Side-chain changes in a nanobody against a plant AB hydrolase-1 domain protein

The target is an AB hydrolase-1 domain-containing protein from flowering plants (Mesangiospermae), and the sequence may be only one domain of it. Its site combines loops and helices rich in aromatic residues and prolines.

Target: MVKRKDLATAMNARIVGSGKETIVLAHGFGGDQSVWDKVLPDLAACHRVLLFDWCFSGAVKDPTLYDPVRYSSYDAFVEDLISILDEMKLTSTVFVGHSMSGMIGCIASVRRPDLFGRLVLVGPSPR

Starting nanobody: QVQLVESGGGLVQPGRSLRLSCAASGYDIRDGILAWYRQAPGKQRELVASIVPSGRTWYADSVKGRFTISRDNGKNTVYLQMNSLKPEDTAVYYCNVMLEGYWGQGTQVTVSS

Numbering is sequential along each chain, not by an antibody scheme. The target's site includes loop residues Phe29, Gly30, Phe56, Tyr66, Pro68, Val69, Pro126 and Arg127, and helical residues Pro63, Ser72, Tyr74, Phe77 and Met100. All structures are computed, and each change in binding reflects a model's rating of the variant's interface, not a measurement. Each trial alters the nanobody and is compared with the template, the best design so far.

Trial 1 pairs p.Arg56Ser in CDR2 with p.Leu99Asn in CDR3, for a large predicted loss. In the template, Arg56 hydrogen-bonds to the backbone of target Val60 and rests on Pro63, while Leu99 sits among target Phe29, Ser72, Ser73, Tyr74 and Phe77. The variant cannot be placed reliably. Serine has little reach and asparagine is polar for such aromatic surroundings, so either could be responsible.

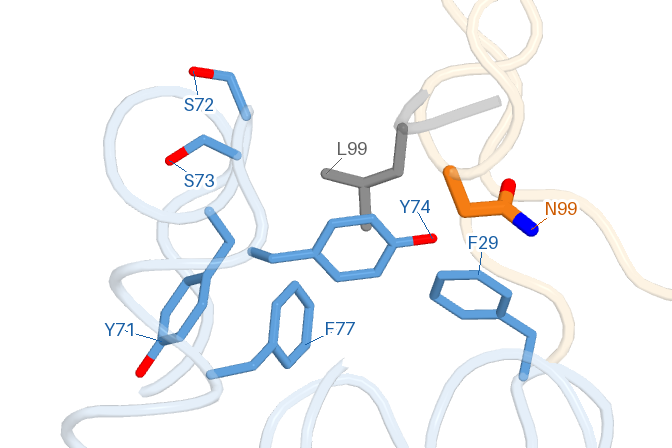
The p.Leu99Asn change, overlaid on the earlier pose near target Phe29, Tyr74 and Phe77, with the old side chain gray, the new one orange and target residues blue. Each close-up shows one of several predicted models, with close polar atoms joined by dashes; some don't hold up in repeat predictions, and the text doesn't count them.

Trial 2, p.Trp58Tyr in CDR2, is predicted to boost binding. Tryptophan lies against target Pro68 and Val69. Tyrosine keeps Pro68, trades Val69 for Tyr66 and hydrogen-bonds to the backbone of Pro63. Nanobody Val52 and Pro53 also reach target Phe56, and Pro53 reaches Phe29, though nanobody Met98 leaves Pro68. A smaller ring with a hydroxyl may let CDR2 settle closer. This variant becomes the template.

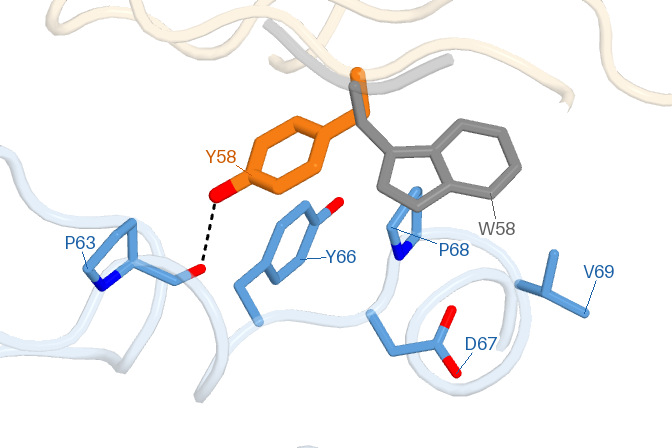
The p.Trp58Tyr change beside target Pro63, Tyr66, Pro68 and Val69.

Trial 3 makes p.Pro53Val in CDR2 and scores below the template in the model. Proline touches target Phe29, Gly30 and Phe56, whereas valine keeps only Gly30, and nanobody Leu99 loses its contact with target Met100. The reduced aromatic packing probably accounts for the drop here, and proline stays.

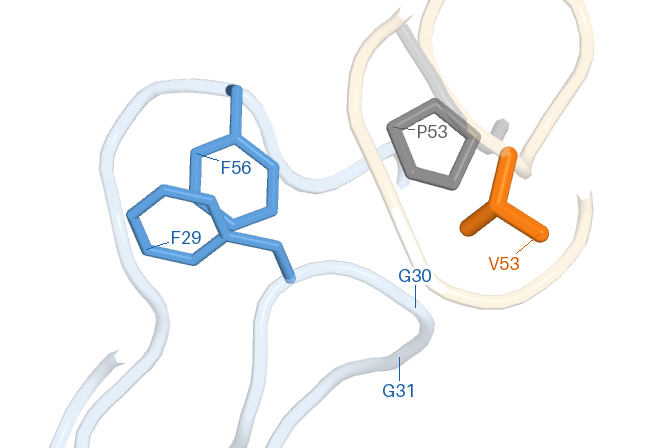
The p.Pro53Val change near target Phe29, Gly30 and Phe56.

Trial 4, p.Met98Thr in CDR3, brings a predicted gain. Methionine leans on target Ser72, while threonine only grazes Tyr66, Tyr71 and Ser72. Nanobody Ser50 picks up target Pro68, and Pro53 lets go of Phe29. These contacts do not clearly explain the gain, although a shorter side chain might ease crowding. Thr98 joins the template.

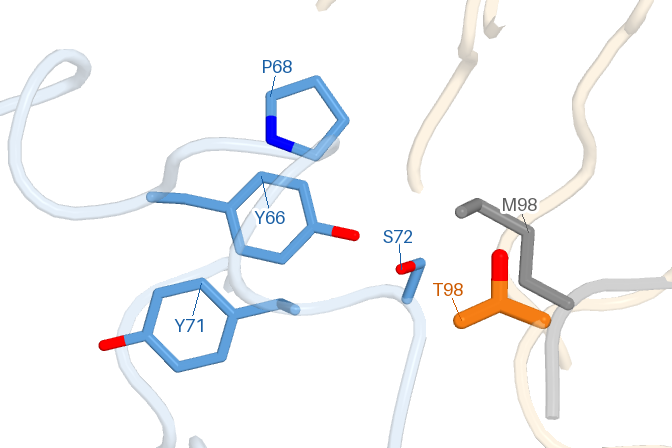
The p.Met98Thr change among target Tyr66, Pro68, Tyr71 and Ser72.

Trial 5 combines p.Pro53Val with p.Gly55Asp in CDR2, and predicted binding is essentially unchanged. Valine now matches proline's contacts with target Gly30 and Phe56, and neither residue at position 55 steadily touches the target. Nanobody Arg30 gains packing and a backbone hydrogen bond with target Arg127, but this brings two positive charges close. Valine may cost less now that proline has no Phe29 contact to lose, though an effect of the aspartate cannot be excluded. The template is retained.

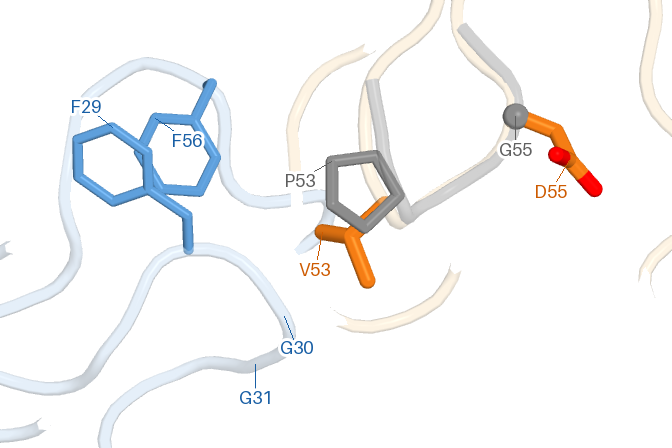
The p.Pro53Val and p.Gly55Asp changes, with target Phe29, Gly30 and Phe56.

In trial 6, p.Tyr58Leu is predicted to destabilize the complex severely. Tyr58 bonds to the backbone of target Pro63 and lies against Tyr66 and Pro68, but the leucine variant has no dependable pose. Leucine lacks both a flat ring and a hydrogen-bond donor, which suggests that hydrophobicity alone is insufficient here.

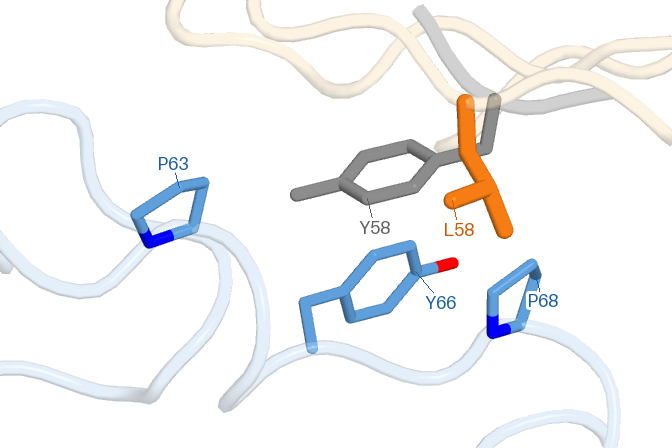
The p.Tyr58Leu change near target Pro63, Tyr66 and Pro68.

Trial 7 restores the starting residue with p.Tyr58Trp, a predicted loss. Tryptophan returns to target Pro68 and Val69, giving up Tyr66 and the Pro63 hydrogen bond, and nanobody Ser50 loses Pro68. Target Arg127 gains a salt bridge with nanobody Asp31 and contact with the like-charged Arg30, which apparently does not compensate. The comparison agrees with trial 2.

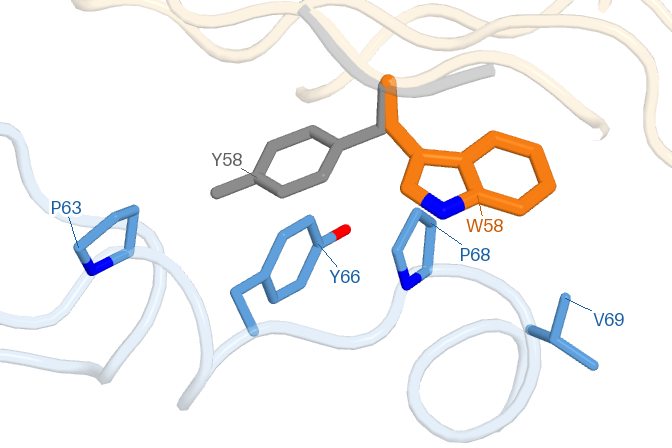
The p.Tyr58Trp change beside target Pro63, Tyr66, Pro68 and Val69.

Trial 8, p.Tyr58Arg, is predicted to diminish binding. Arginine reproduces the hydrogen bond to target Pro63 and the packing against Tyr66 and Pro68, and only the contact between nanobody Ser50 and Pro68 disappears. Contacts therefore explain little of the drop. A flexible, charged chain may fill this space less well than a rigid ring.

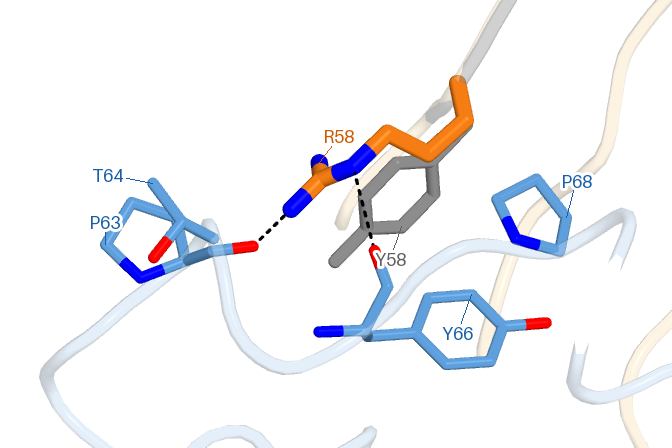
The p.Tyr58Arg change with target Pro63, Thr64, Tyr66 and Pro68.

With p.Tyr58Val in trial 9, the predicted loss is large. No reliable pose emerges, and valine is presumably too short to cover target Tyr66 and Pro68, with no side-chain donor for Pro63. Tryptophan and arginine, both long with flat, polar groups, fare better here than leucine and valine. Tyrosine remains in the template.

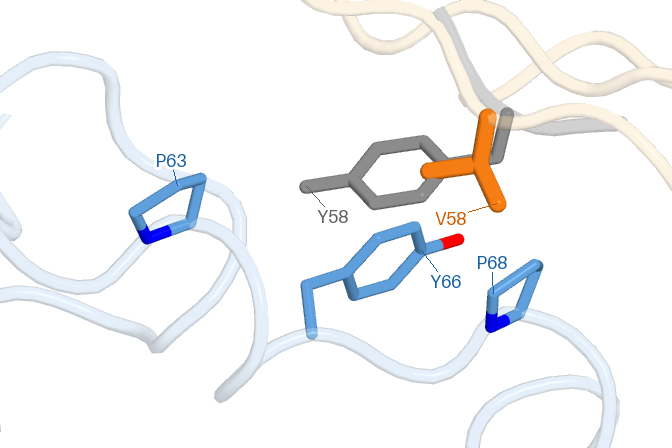
The p.Tyr58Val change near target Pro63, Tyr66 and Pro68.

Trial 10 introduces p.Glu100Ile and p.Gly101Asp in CDR3, together predicted to stabilize the complex. Nanobody Glu100 touches target Met100, and isoleucine keeps that contact while adding Pro126. Nanobody Tyr27 in CDR1 now meets the same two residues. Position 101 has no steady contact before or after. A nonpolar side chain plausibly suits this methionine and proline patch better than a carboxylate, but the trial does not isolate either change. Both enter the template.

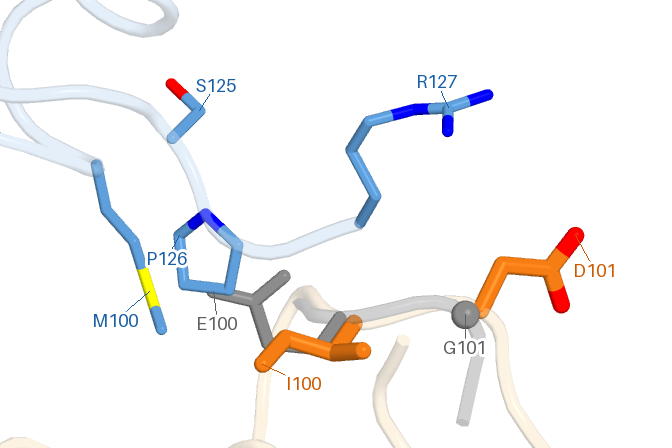
The p.Glu100Ile and p.Gly101Asp changes, with target Met100, Ser125, Pro126 and Arg127.

Trial 11, p.Tyr102Pro in CDR3, scores below the template for predicted binding. Tyrosine lies against target Arg127, whereas proline makes no lasting contact. An aromatic face is a good partner for arginine, and its removal is a likely cause, although proline also restricts the backbone. Tyr102 is kept.

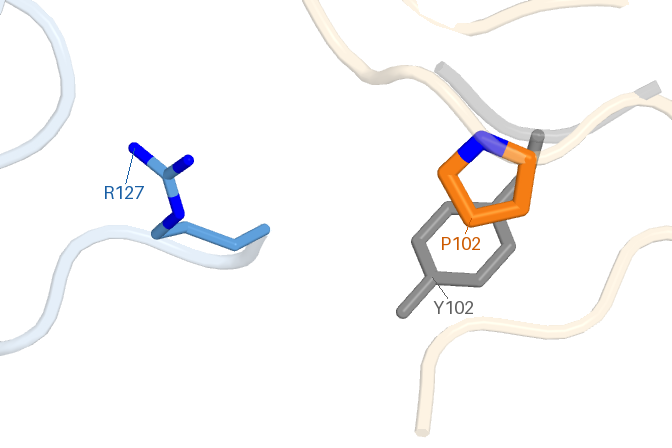
The p.Tyr102Pro change beside target Arg127.

Trial 12 makes p.Tyr27Leu and p.Tyr102Leu, and the pair is predicted to diminish binding. Tyr27 covers target Met100 and Pro126, and Tyr102 meets Arg127, but neither leucine holds a contact. Nanobody Asp31 gains target Gly30, while Pro53 loses Phe56. Leucine seems to lack the reach of the rings, though the cost cannot be divided between the positions. Neither change is adopted.

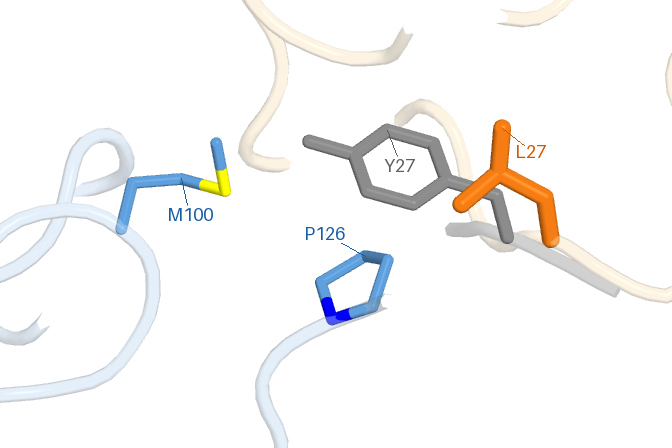
The p.Tyr27Leu change near target Met100 and Pro126.

Trial 13, p.Arg30Ile in CDR1 with p.Val52Leu in CDR2, gives a large predicted loss. Arg30 only brushes target Gly30, and isoleucine has no steady partner. Leu52 keeps valine's contacts with target Phe56 and Tyr66, but nanobody Pro53 loses Phe56 and Tyr27 loses target Met100. These shifts hardly explain so large a drop. The bulkier leucine may displace its neighbors, or arginine may matter indirectly. The template stands.

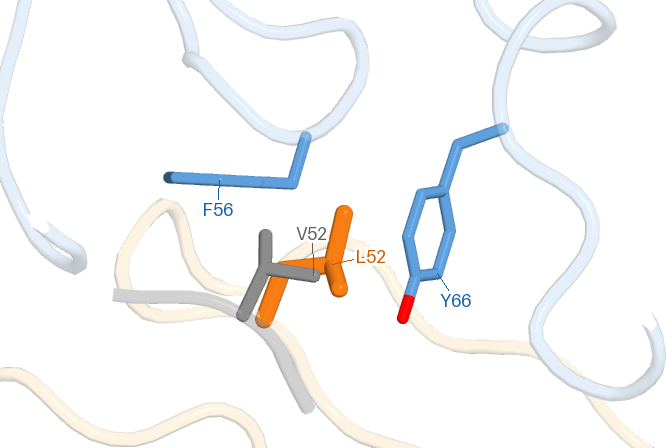
The p.Val52Leu change against target Phe56 and Tyr66.

Trial 14 joins p.Tyr27Trp to p.Leu99Tyr and scores far below the template in the model. Tyr27 rests on target Met100 and Pro126, and Leu99 is surrounded by target Phe29, Ser73, Tyr74, Phe77 and Met100. The variant yields no trustworthy pose. Both replacements are larger, and overfilling the space around Leu99 is plausible, but tryptophan may share the blame. Both are discarded.

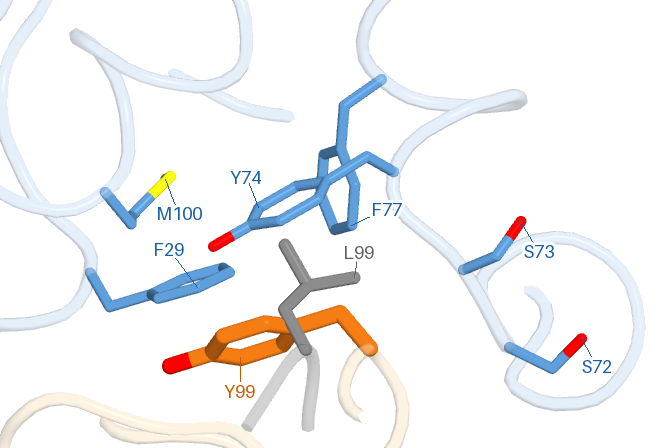
The p.Leu99Tyr change among target Phe29, Tyr74, Phe77 and Met100.

In trial 15, p.Ser50Gly and p.Ser54Gly in CDR2 are predicted to destabilize the complex sharply. Ser50 touches target Pro68, and Ser54 lightly meets Phe56 and Gly58. The variant has no convincing placement, which such modest contacts do not readily explain. Two extra glycines may loosen the loop that presents Val52, Pro53 and Tyr58. The serines stay.

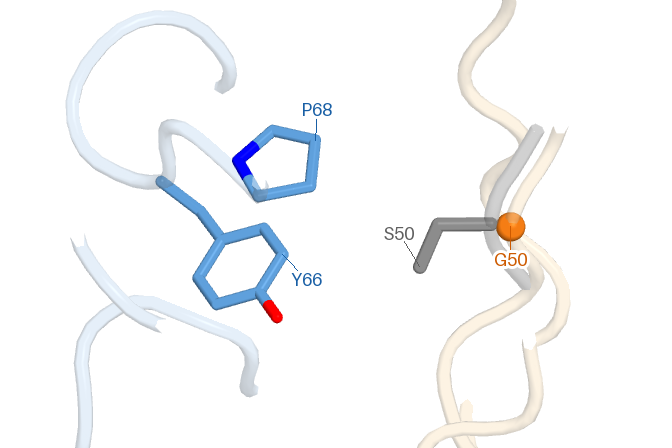
The p.Ser50Gly change near target Tyr66 and Pro68.

Trial 16, p.Tyr27Val, produces a predicted loss. Valine holds neither of tyrosine's contacts with target Met100 and Pro126, and nanobody Ile100 also loses Pro126. This single change suggests that the ring both covers the patch and supports the neighboring isoleucine, so Tyr27 remains.

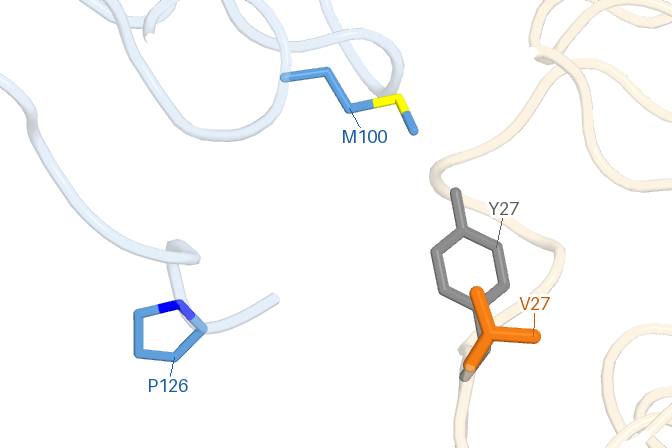
The p.Tyr27Val change near target Met100 and Pro126.

The best design overall comes from trial 10 and carries p.Trp58Tyr, p.Met98Thr, p.Glu100Ile and p.Gly101Asp. It scores far above the starting nanobody, with a confidently predicted interface.

Final nanobody: QVQLVESGGGLVQPGRSLRLSCAASGYDIRDGILAWYRQAPGKQRELVASIVPSGRTYYADSVKGRFTISRDNGKNTVYLQMNSLKPEDTAVYYCNVTLIDYWGQGTQVTVSS

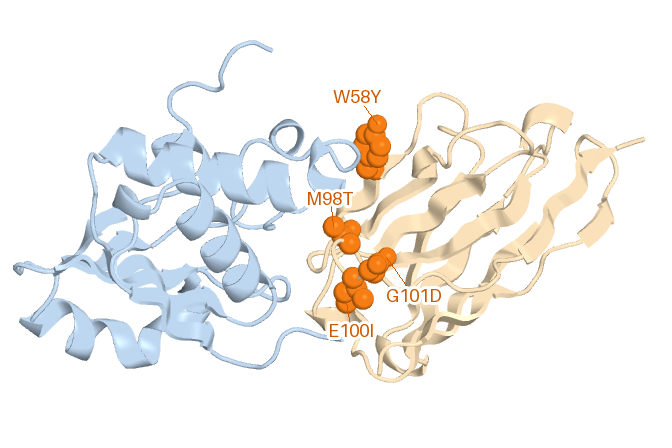
The whole final complex, with the target pale blue, the nanobody pale orange and side chains that differ from the start as orange spheres.

The predictions favor a largely nonpolar interface with well-sized side chains. Nanobody Leu99 occupies the aromatic cluster of target Phe29, Tyr74 and Phe77, while Ile33, Val52 and Pro53 cover target Phe56 and its neighbors, and Leu47 meets Pro68 and Val69. Tyrosine is the preferred residue tried at position 58. The final model retains its Pro68 packing but not the Pro63 hydrogen bond, so ring shape may matter as much as that bond. Target Met100 and Pro126 appear to suit an aromatic ring at nanobody position 27 beside nonpolar Ile100, and target Arg127 suits the ring of Tyr102. At position 98, compact threonine is favored over methionine.

The predictions argue against aliphatic replacements for the tyrosines at 27, 58 and 102. They also caution against a polar or larger residue at 99, added bulk at 52 and glycines at 50 and 54, although those warnings rest on paired changes.